Changing a 68-residue minibinder against an MmcQ/YjbR family protein

A tryptophan, with its broad aromatic ring, sits in a loop of our target, an MmcQ/YjbR family DNA-binding protein. A histidine and a tyrosine lie in a helix just before it, and arginines and acidic residues are nearby.

Target sequence: MTFDEVRRIALAWRGVEEGTSYGTPALKVKGKMLARLREDGDTLVVKGVGPDERAWLIESEPDVYYVTDHYAGWPIVLVRLSAAHPDAVKNLLLREWQAIVPAKWRDEAPGGAN

Starting binder: SDAAEFKVTAERVRRFLRMTRRYFRREFAKALARIESGDPAGVRALRRVRREMGADFADVLEIVEASQ

Co-folded model of the target and the binder:
Amino acid sequence: MTFDEVRRIALAWRGVEEGTSYGTPALKVKGKMLARLREDGDTLVVKGVGPDERAWLIESEPDVYYVTDHYAGWPIVLVRLSAAHPDAVKNLLLREWQAIVPAKWRDEAPGGAN
Amino acid sequence: SDAAEFKVTAERVRRFLRMTRRYFRREFAKALARIESGDPAGVRALRRVRREMGADFADVLEIVEASQ
Repeated sequence: MTFDEVRRIALAWRGVEEGTSYGTPALKVKGKMLARLREDGDTLVVKGVGPDERAWLIESEPDVYYVTDHYAGWPIVLVRLSAAHPDAVKNLLLREWQAIVPAKWRDEAPGGAN
Repeated sequence: SDAAEFKVTAERVRRFLRMTRRYFRREFAKALARIESGDPAGVRALRRVRREMGADFADVLEIVEASQ
């Protein structure tokens, strides 16, 4: 998938806006980051992924998910968009969106009602 | 979830800074070795590493600021 597809998916959710964070595109809701695109145009930094889940994602799909050592203590995973499935990326971003927004917004999310 | 248990502390920020220094020290050394060997990609690699470090700090700063 591409960042244009990530953008289209996440901007459909209430309160999601695109901005720039330190020179690269970022998707935010209520001032909090969902994800950032790195300067290579292919690596998505996804927030809300704890160390245990990140380890499982990397073990399961090492061509898609990775992390660098300095992120080890932080709830972040790196995603290679060119190798990622759109539904997998959508689900990670939707979960972080759900963690940020009021519960009443969760029932109104397009495509999240599955 | 293990993400929901995360709390920003001075100790976690210090640990991030220490690990970041270790990681980027290696990446800078690789770029410098290319410059010393006359590889024209060495300067491009150095710029990439600086930008990656800035982006990584930005990600952590977003989390720190949101916790304030």

Every structure and every verdict on binding here was computed, and none was measured. The binder had two helices, and at the start it could not be placed on the target with confidence. A script made each mutant from the best design so far, called the reference, against which the mutant was then judged. Changes always refer to binder residues.

1. R26N+R51Y+D56E altered one position in helix 1 and two in helix 2, none with a known partner on the target. According to the prediction, this mutant bound worse than the reference. It too lacked a reliable placement, so no contact could explain the decline.

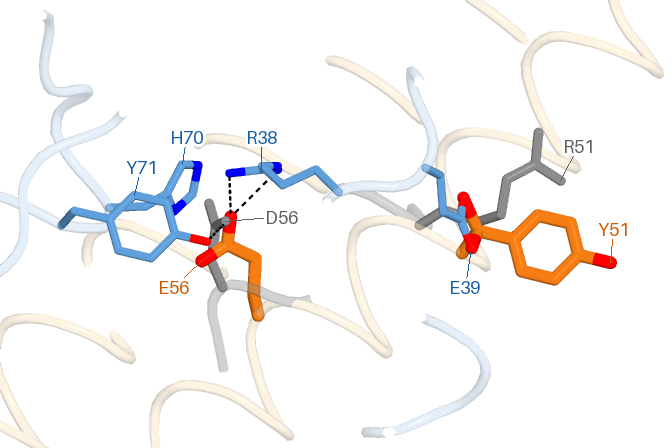
D56E and R51Y with target R38, E39, H70 and Y71; in the close-ups, old side chains are gray, new ones orange and target residues blue. These views use one predicted model apiece and draw its polar contacts as dashes; only those that persist from model to model count as bonds in the text.

2. E52V replaced an acid in helix 2, whose contacts were unknown, with a small branched hydrocarbon. The change weakened predicted binding. Valine favors helices less than glutamate does, but with the placement still uncertain, that was only a possible reason.

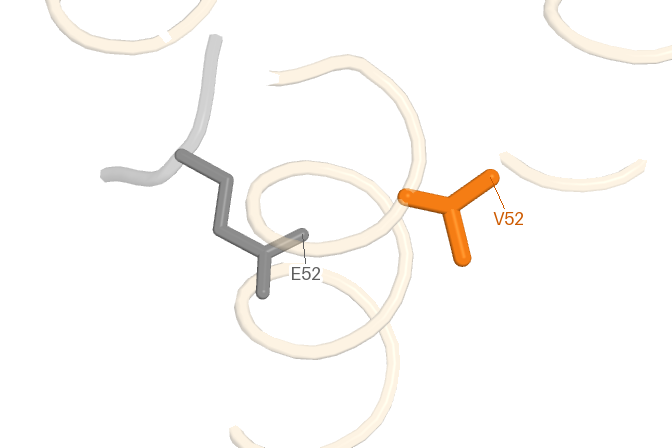
E52V, with the old binder laid onto the new pose and no target residue close enough to draw.

3. F6K+F24M+A66M removed aromatic rings from the N-terminal loop and helix 1 and lengthened a side chain in helix 2. None of these positions had established contacts. The binder was now expected to bind less readily. No dependable complex emerged, and the three effects could not be separated.

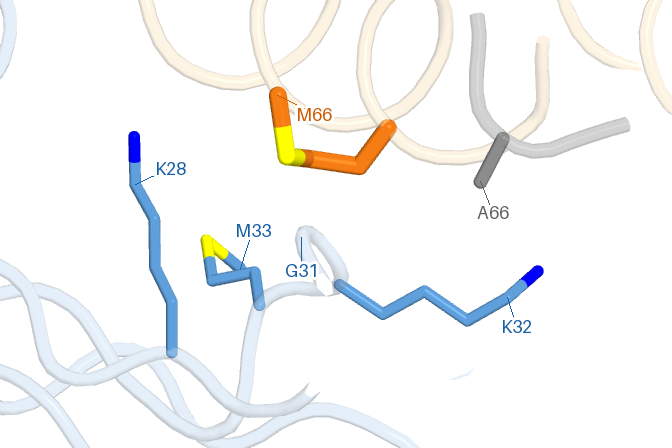
A66M with target K28, G31, K32 and M33.

4. F24M alone exchanged the helix 1 ring, still without a known partner, for a flexible chain. It rendered the binder less potent in the prediction. The docking remained uncertain and offered no explanation, so the starting design stayed the reference.

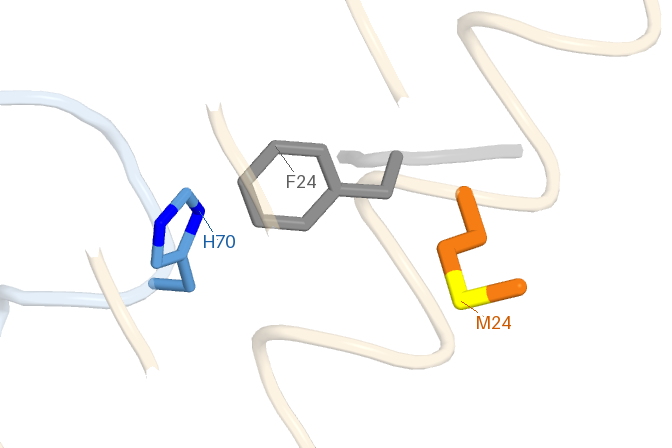
F24M with target H70.

5. D2E+F24Y+G54R lengthened an acid in the N-terminal loop, added a hydroxyl to the helix 1 ring and replaced a glycine in helix 2. None of the old residues had defined contacts. This mutant was predicted to bind better and became the reference, now with a credible position on the target. E2 lay against target G50, P51 and D52 and hydrogen-bonded to the D52 backbone, despite the two nearby negative charges. Y24 touched target H70, while R54 had no lasting partner. Reach, packing or a steadier helix might each have helped, but no change was tested singly.

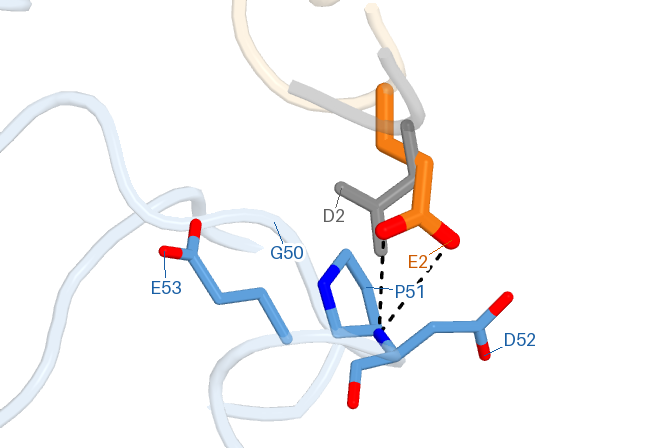
D2E with target G50, P51, D52 and E53.

6. T20L+D56N+E62Q enlarged a helix 1 residue touching target H70 and neutralized two acids in helix 2. D56 had formed a salt bridge with target R38 and hydrogen bonds with H70 and Y71. E62 had paired with target K28, hydrogen-bonded to S21 and rested on M33. The combination weakened modelled binding, and the placement became uncertain again. Amides can hydrogen-bond but cannot form salt bridges, so lost charge was a plausible cause, although T20L might have contributed.

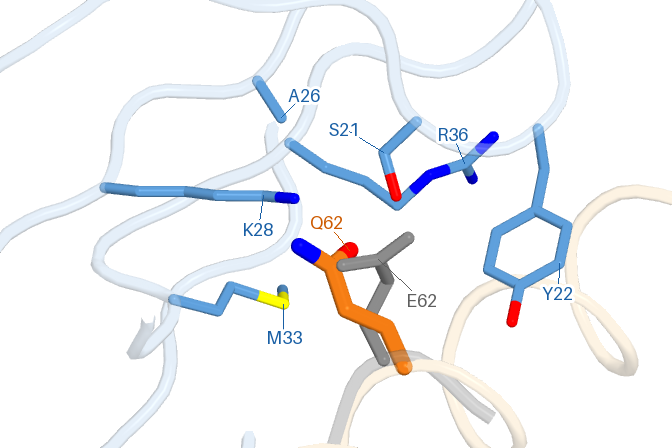
E62Q with target S21, Y22, K28, M33 and R36.

7. D56M+D59W put hydrophobic side chains in place of two aspartates one helical turn apart. D56 had engaged target R38, H70 and Y71, while D59 had formed a salt bridge with R36, hydrogen-bonded to Y71 and touched V45. The binder was now predicted to bind less readily, and it could no longer be placed reliably. The bulkier replacements probably left the target's arginines and tyrosine hydroxyl without suitable partners.

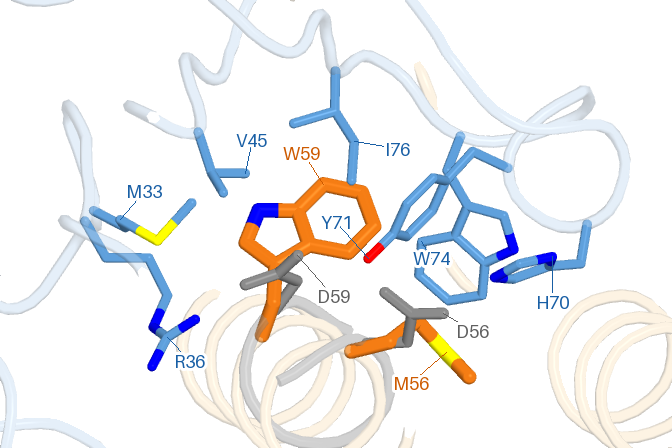
D59W and D56M, laid onto the earlier design's pose, with target R36, V45, H70 and Y71.

8. D56N+D59E+E62I altered the three helix 2 acids that had paired with target R38, R36 and K28, respectively. Together they rendered the binder far less potent in the prediction, with no trustworthy complex. Two charges were gone and the remaining one sat on a longer side chain, which likely disrupted the match to the target's basic residues.

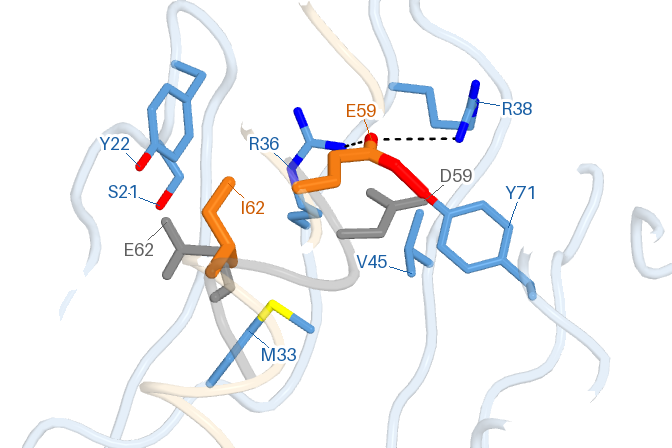
D59E and E62I with target S21, Y22, M33, R36, R38 and Y71.

9. Y23F removed the hydroxyl from a helix 1 ring lying against target H70. According to the prediction, it bound about as well as the reference, which was retained. F23 still touched H70, though a backbone hydrogen bond between binder A66 and target K32 disappeared. The hydroxyl thus appeared dispensable.

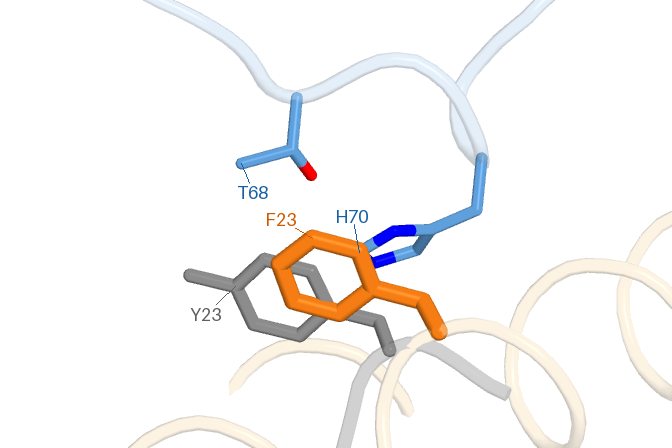
Y23F with target T68 and H70.

10. V13R+D56M+I63F changed a helix 1 valine touching target W74, the aspartate paired with R38, and a helix 2 isoleucine nestled against K47, W74 and I76. The set greatly weakened predicted binding and left the docking unresolved. It put a charge and a larger ring at the hydrophobic contact around W74 while also removing an acid, and any of these could have been costly.

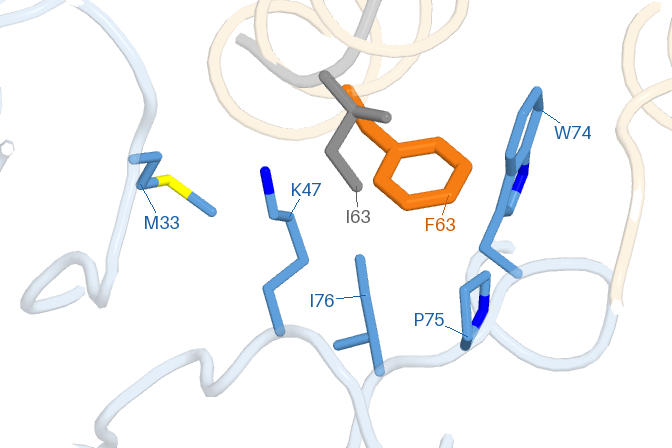
I63F with target M33, K47, W74, P75 and I76.

11. V13T+Y23W+D56N made the valine beside target W74 more polar, enlarged the ring beside H70 and neutralized the partner of R38. The binder was now expected to bind far less readily, and its position was no longer dependable. Every mutant lacking an acid at 56 had fared poorly, which suggested a role for that charge, but each had carried other changes too.

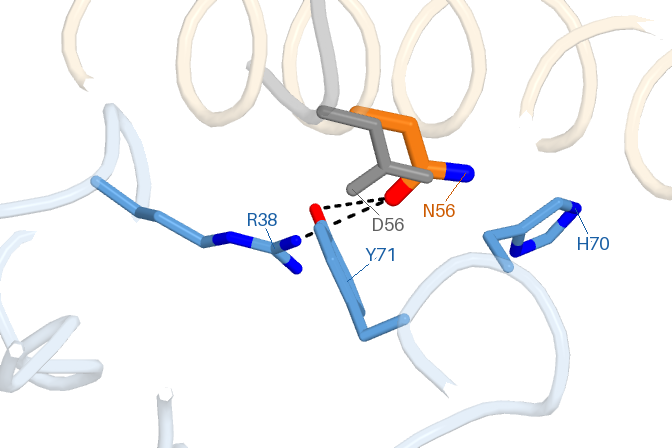
D56N with target R38, H70 and Y71.

12. T20F+I63F placed phenylalanines where threonine had touched target H70 and isoleucine had met K47, W74 and I76. The pair rendered the binder far less potent in the model, with no convincing placement. I63F was shared with mutant 10, hinting that a rigid ring fitted poorly where the branched chain had sat, though it was never tested alone.

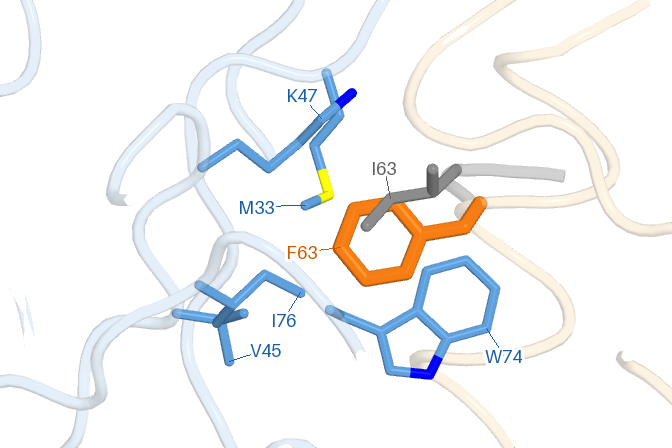
I63F with target M33, V45, K47, W74 and I76.

13. F6Y+F16L+A58S altered three nonpolar contacts. F6 in the loop had rested on target W74 and P75, F16 in helix 1 on H70, Y71 and W74, and A58 in helix 2 on Y22. This mutant was predicted to bind worse than the reference. Y6 had no stable contact, L16 reached only W74, and S58 stayed on Y22. Elsewhere, binder V8 replaced V13 against W74 and binder R26 gained a salt bridge with target D69, among other shifts. These gains apparently did not make up for the lost aromatic packing.

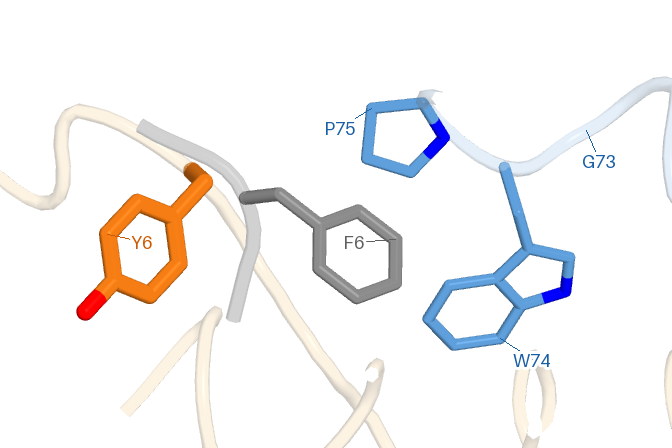
F6Y with target G73, W74 and P75.

14. D56E, now on its own, added one methylene to the acid that had engaged target R38, H70 and Y71. The change left predicted binding about as it was and was not kept. E56 lost the R38 salt bridge and the Y71 hydrogen bond, but still touched both rings and hydrogen-bonded to T68 and H70. That particular salt bridge therefore seemed replaceable when the acid found other polar partners.

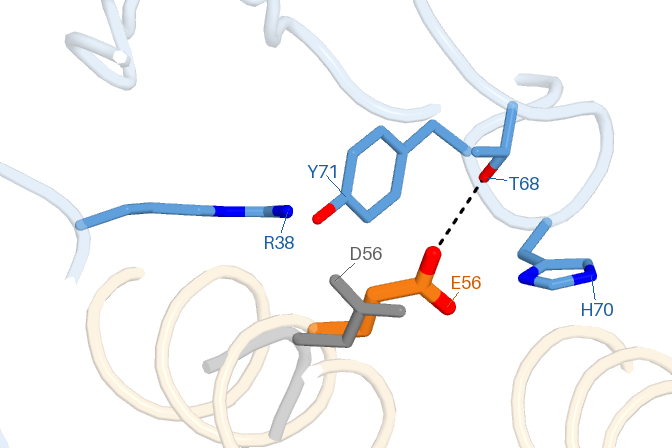
D56E with target R38, T68, H70 and Y71.

15. A55G removed a helix 2 methyl group that had pressed against target R38. The binder was now predicted to bind far more readily, and this mutant became the reference. G55 only grazed target R36, R38 and Y71, and binder Y24 lost its contact with H70, so added contacts did not explain the gain. Glycine usually destabilizes a helix, but here the missing methyl may have relieved crowding and let the neighboring acids settle against the arginines.

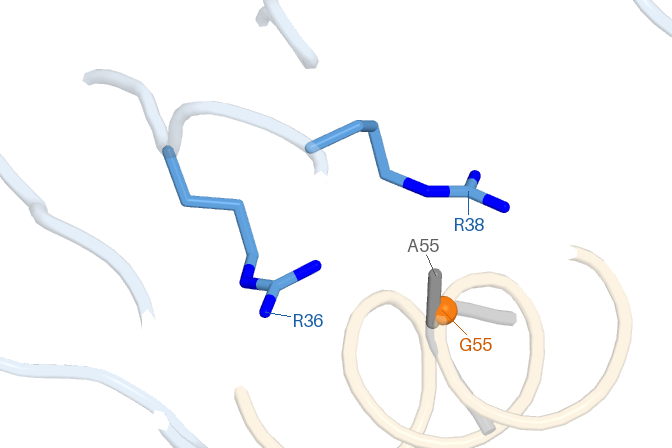
A55G with target R36 and R38.

16. F16M+R51D replaced the ring touching target H70, Y71 and W74 and reversed the charge of a helix 2 residue touching E39. The pair rendered the binder far less potent in the prediction. Both new residues kept the same neighbors, but binder I63 lost target K47 and V64 lost W74, while E2 and G55 gained hydrogen bonds involving backbone atoms. Methionine may have filled the aromatic cluster less well, and D51 may have been repelled by E39.

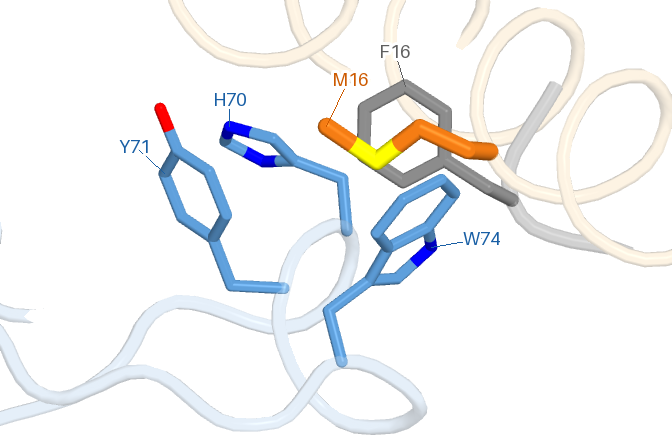
F16M with target H70, Y71 and W74.

17. M19D+T20Y changed adjacent helix 1 residues, both touching target H70, with M19 also reaching D69. According to the prediction, this mutant bound better, and it became the reference. D19 and Y20 both touched H70, and the D69 contact was gone. Tyrosine might have offered the histidine a broader surface, or aspartate a favorable polar neighbor. Leucine and phenylalanine at 20 had appeared only alongside other changes, so they could not settle the question.

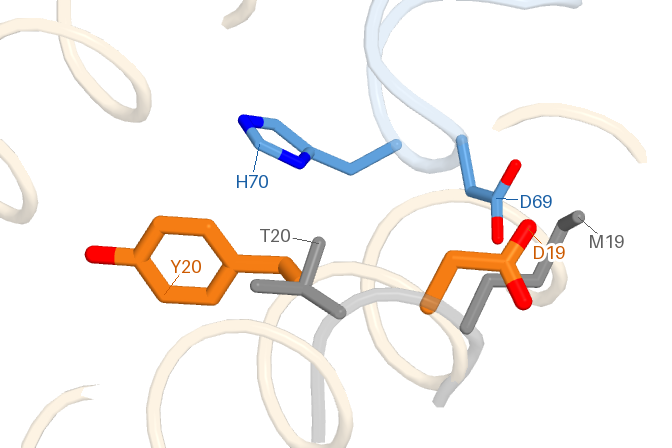
M19D and T20Y with target D69 and H70.

18. R51K exchanged one positive side chain for another next to target E39. It left expected binding essentially unchanged, and arginine was retained. K51 still touched E39, although binder D59 no longer lay against target Y71. Either basic residue seemed to suit this acidic neighbor, consistent with the repulsion proposed for mutant 16.

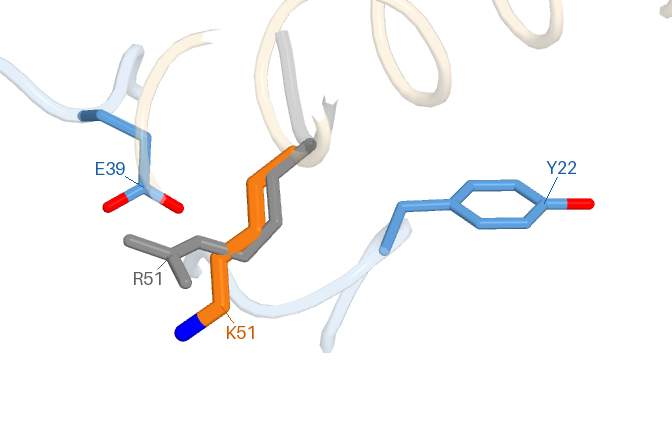
R51K with target Y22 and E39.

19. A58V+E62D enlarged the helix 2 residue touching target Y22 and shortened the acid that, in this reference, touched only M33. The binder was now predicted to bind less readily. Yet V58 added a contact with target R36, D62 gained a salt bridge to R36 and a hydrogen bond to S21, and the binder's G55 backbone also bonded to R36. The contacts did not explain the decline, though valine's weaker preference for helices may have played a part.

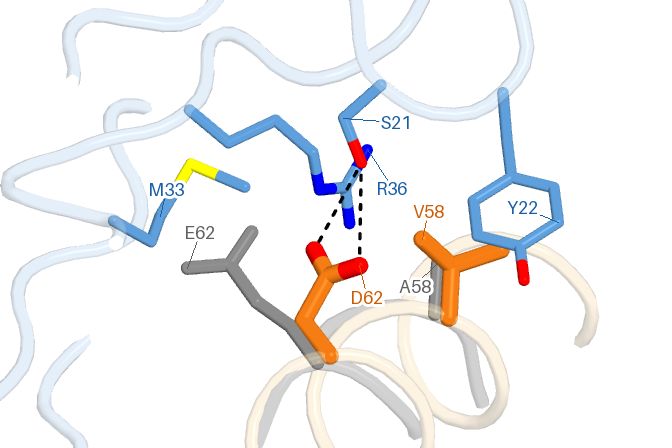
E62D and A58V, with the old binder laid onto the new pose, and target S21, Y22, M33 and R36.

The best design overall was mutant 17, carrying D2E+M19D+T20Y+F24Y+G54R+A55G. It was predicted to bind far better than the start, through a confidently modelled interface.

Final binder: SEAAEFKVTAERVRRFLRDYRRYYRREFAKALARIESGDPAGVRALRRVRREMRGDFADVLEIVEASQ

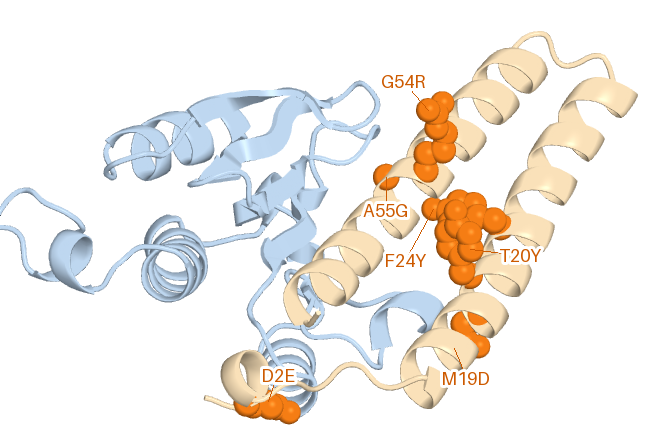
The whole final complex, with the target pale blue, the binder pale orange and side chains that differ from the start as orange spheres.

For this target, the predictions favored a nonpolar surface around W74, supplied by binder F6, V13, F16, V60, I63 and V64, with phenylalanine at 16 and a branched aliphatic chain at 63. Target H70 was met by binder F16, D19, Y20 and Y23, and phenylalanine served equally at 23. At the edge, binder E2 reached the backbone of target D52.

They also favored acids at binder 56 and 59, facing target R38, R36 and Y71, with either aspartate or glutamate tolerated at 56. Glycine at 55, beside those arginines, gave the clearest gain from a single change. Arginine or lysine suited binder 51 next to target E39, and alanine at 58 and glutamate at 62 were best left alone.

The changes to avoid, on evidence mostly from combined mutants, were neutralizing the helix 2 acids, placing an acid next to target E39, removing the ring at binder 16, and putting polar or bulkier residues at 13 or 63 beside target W74.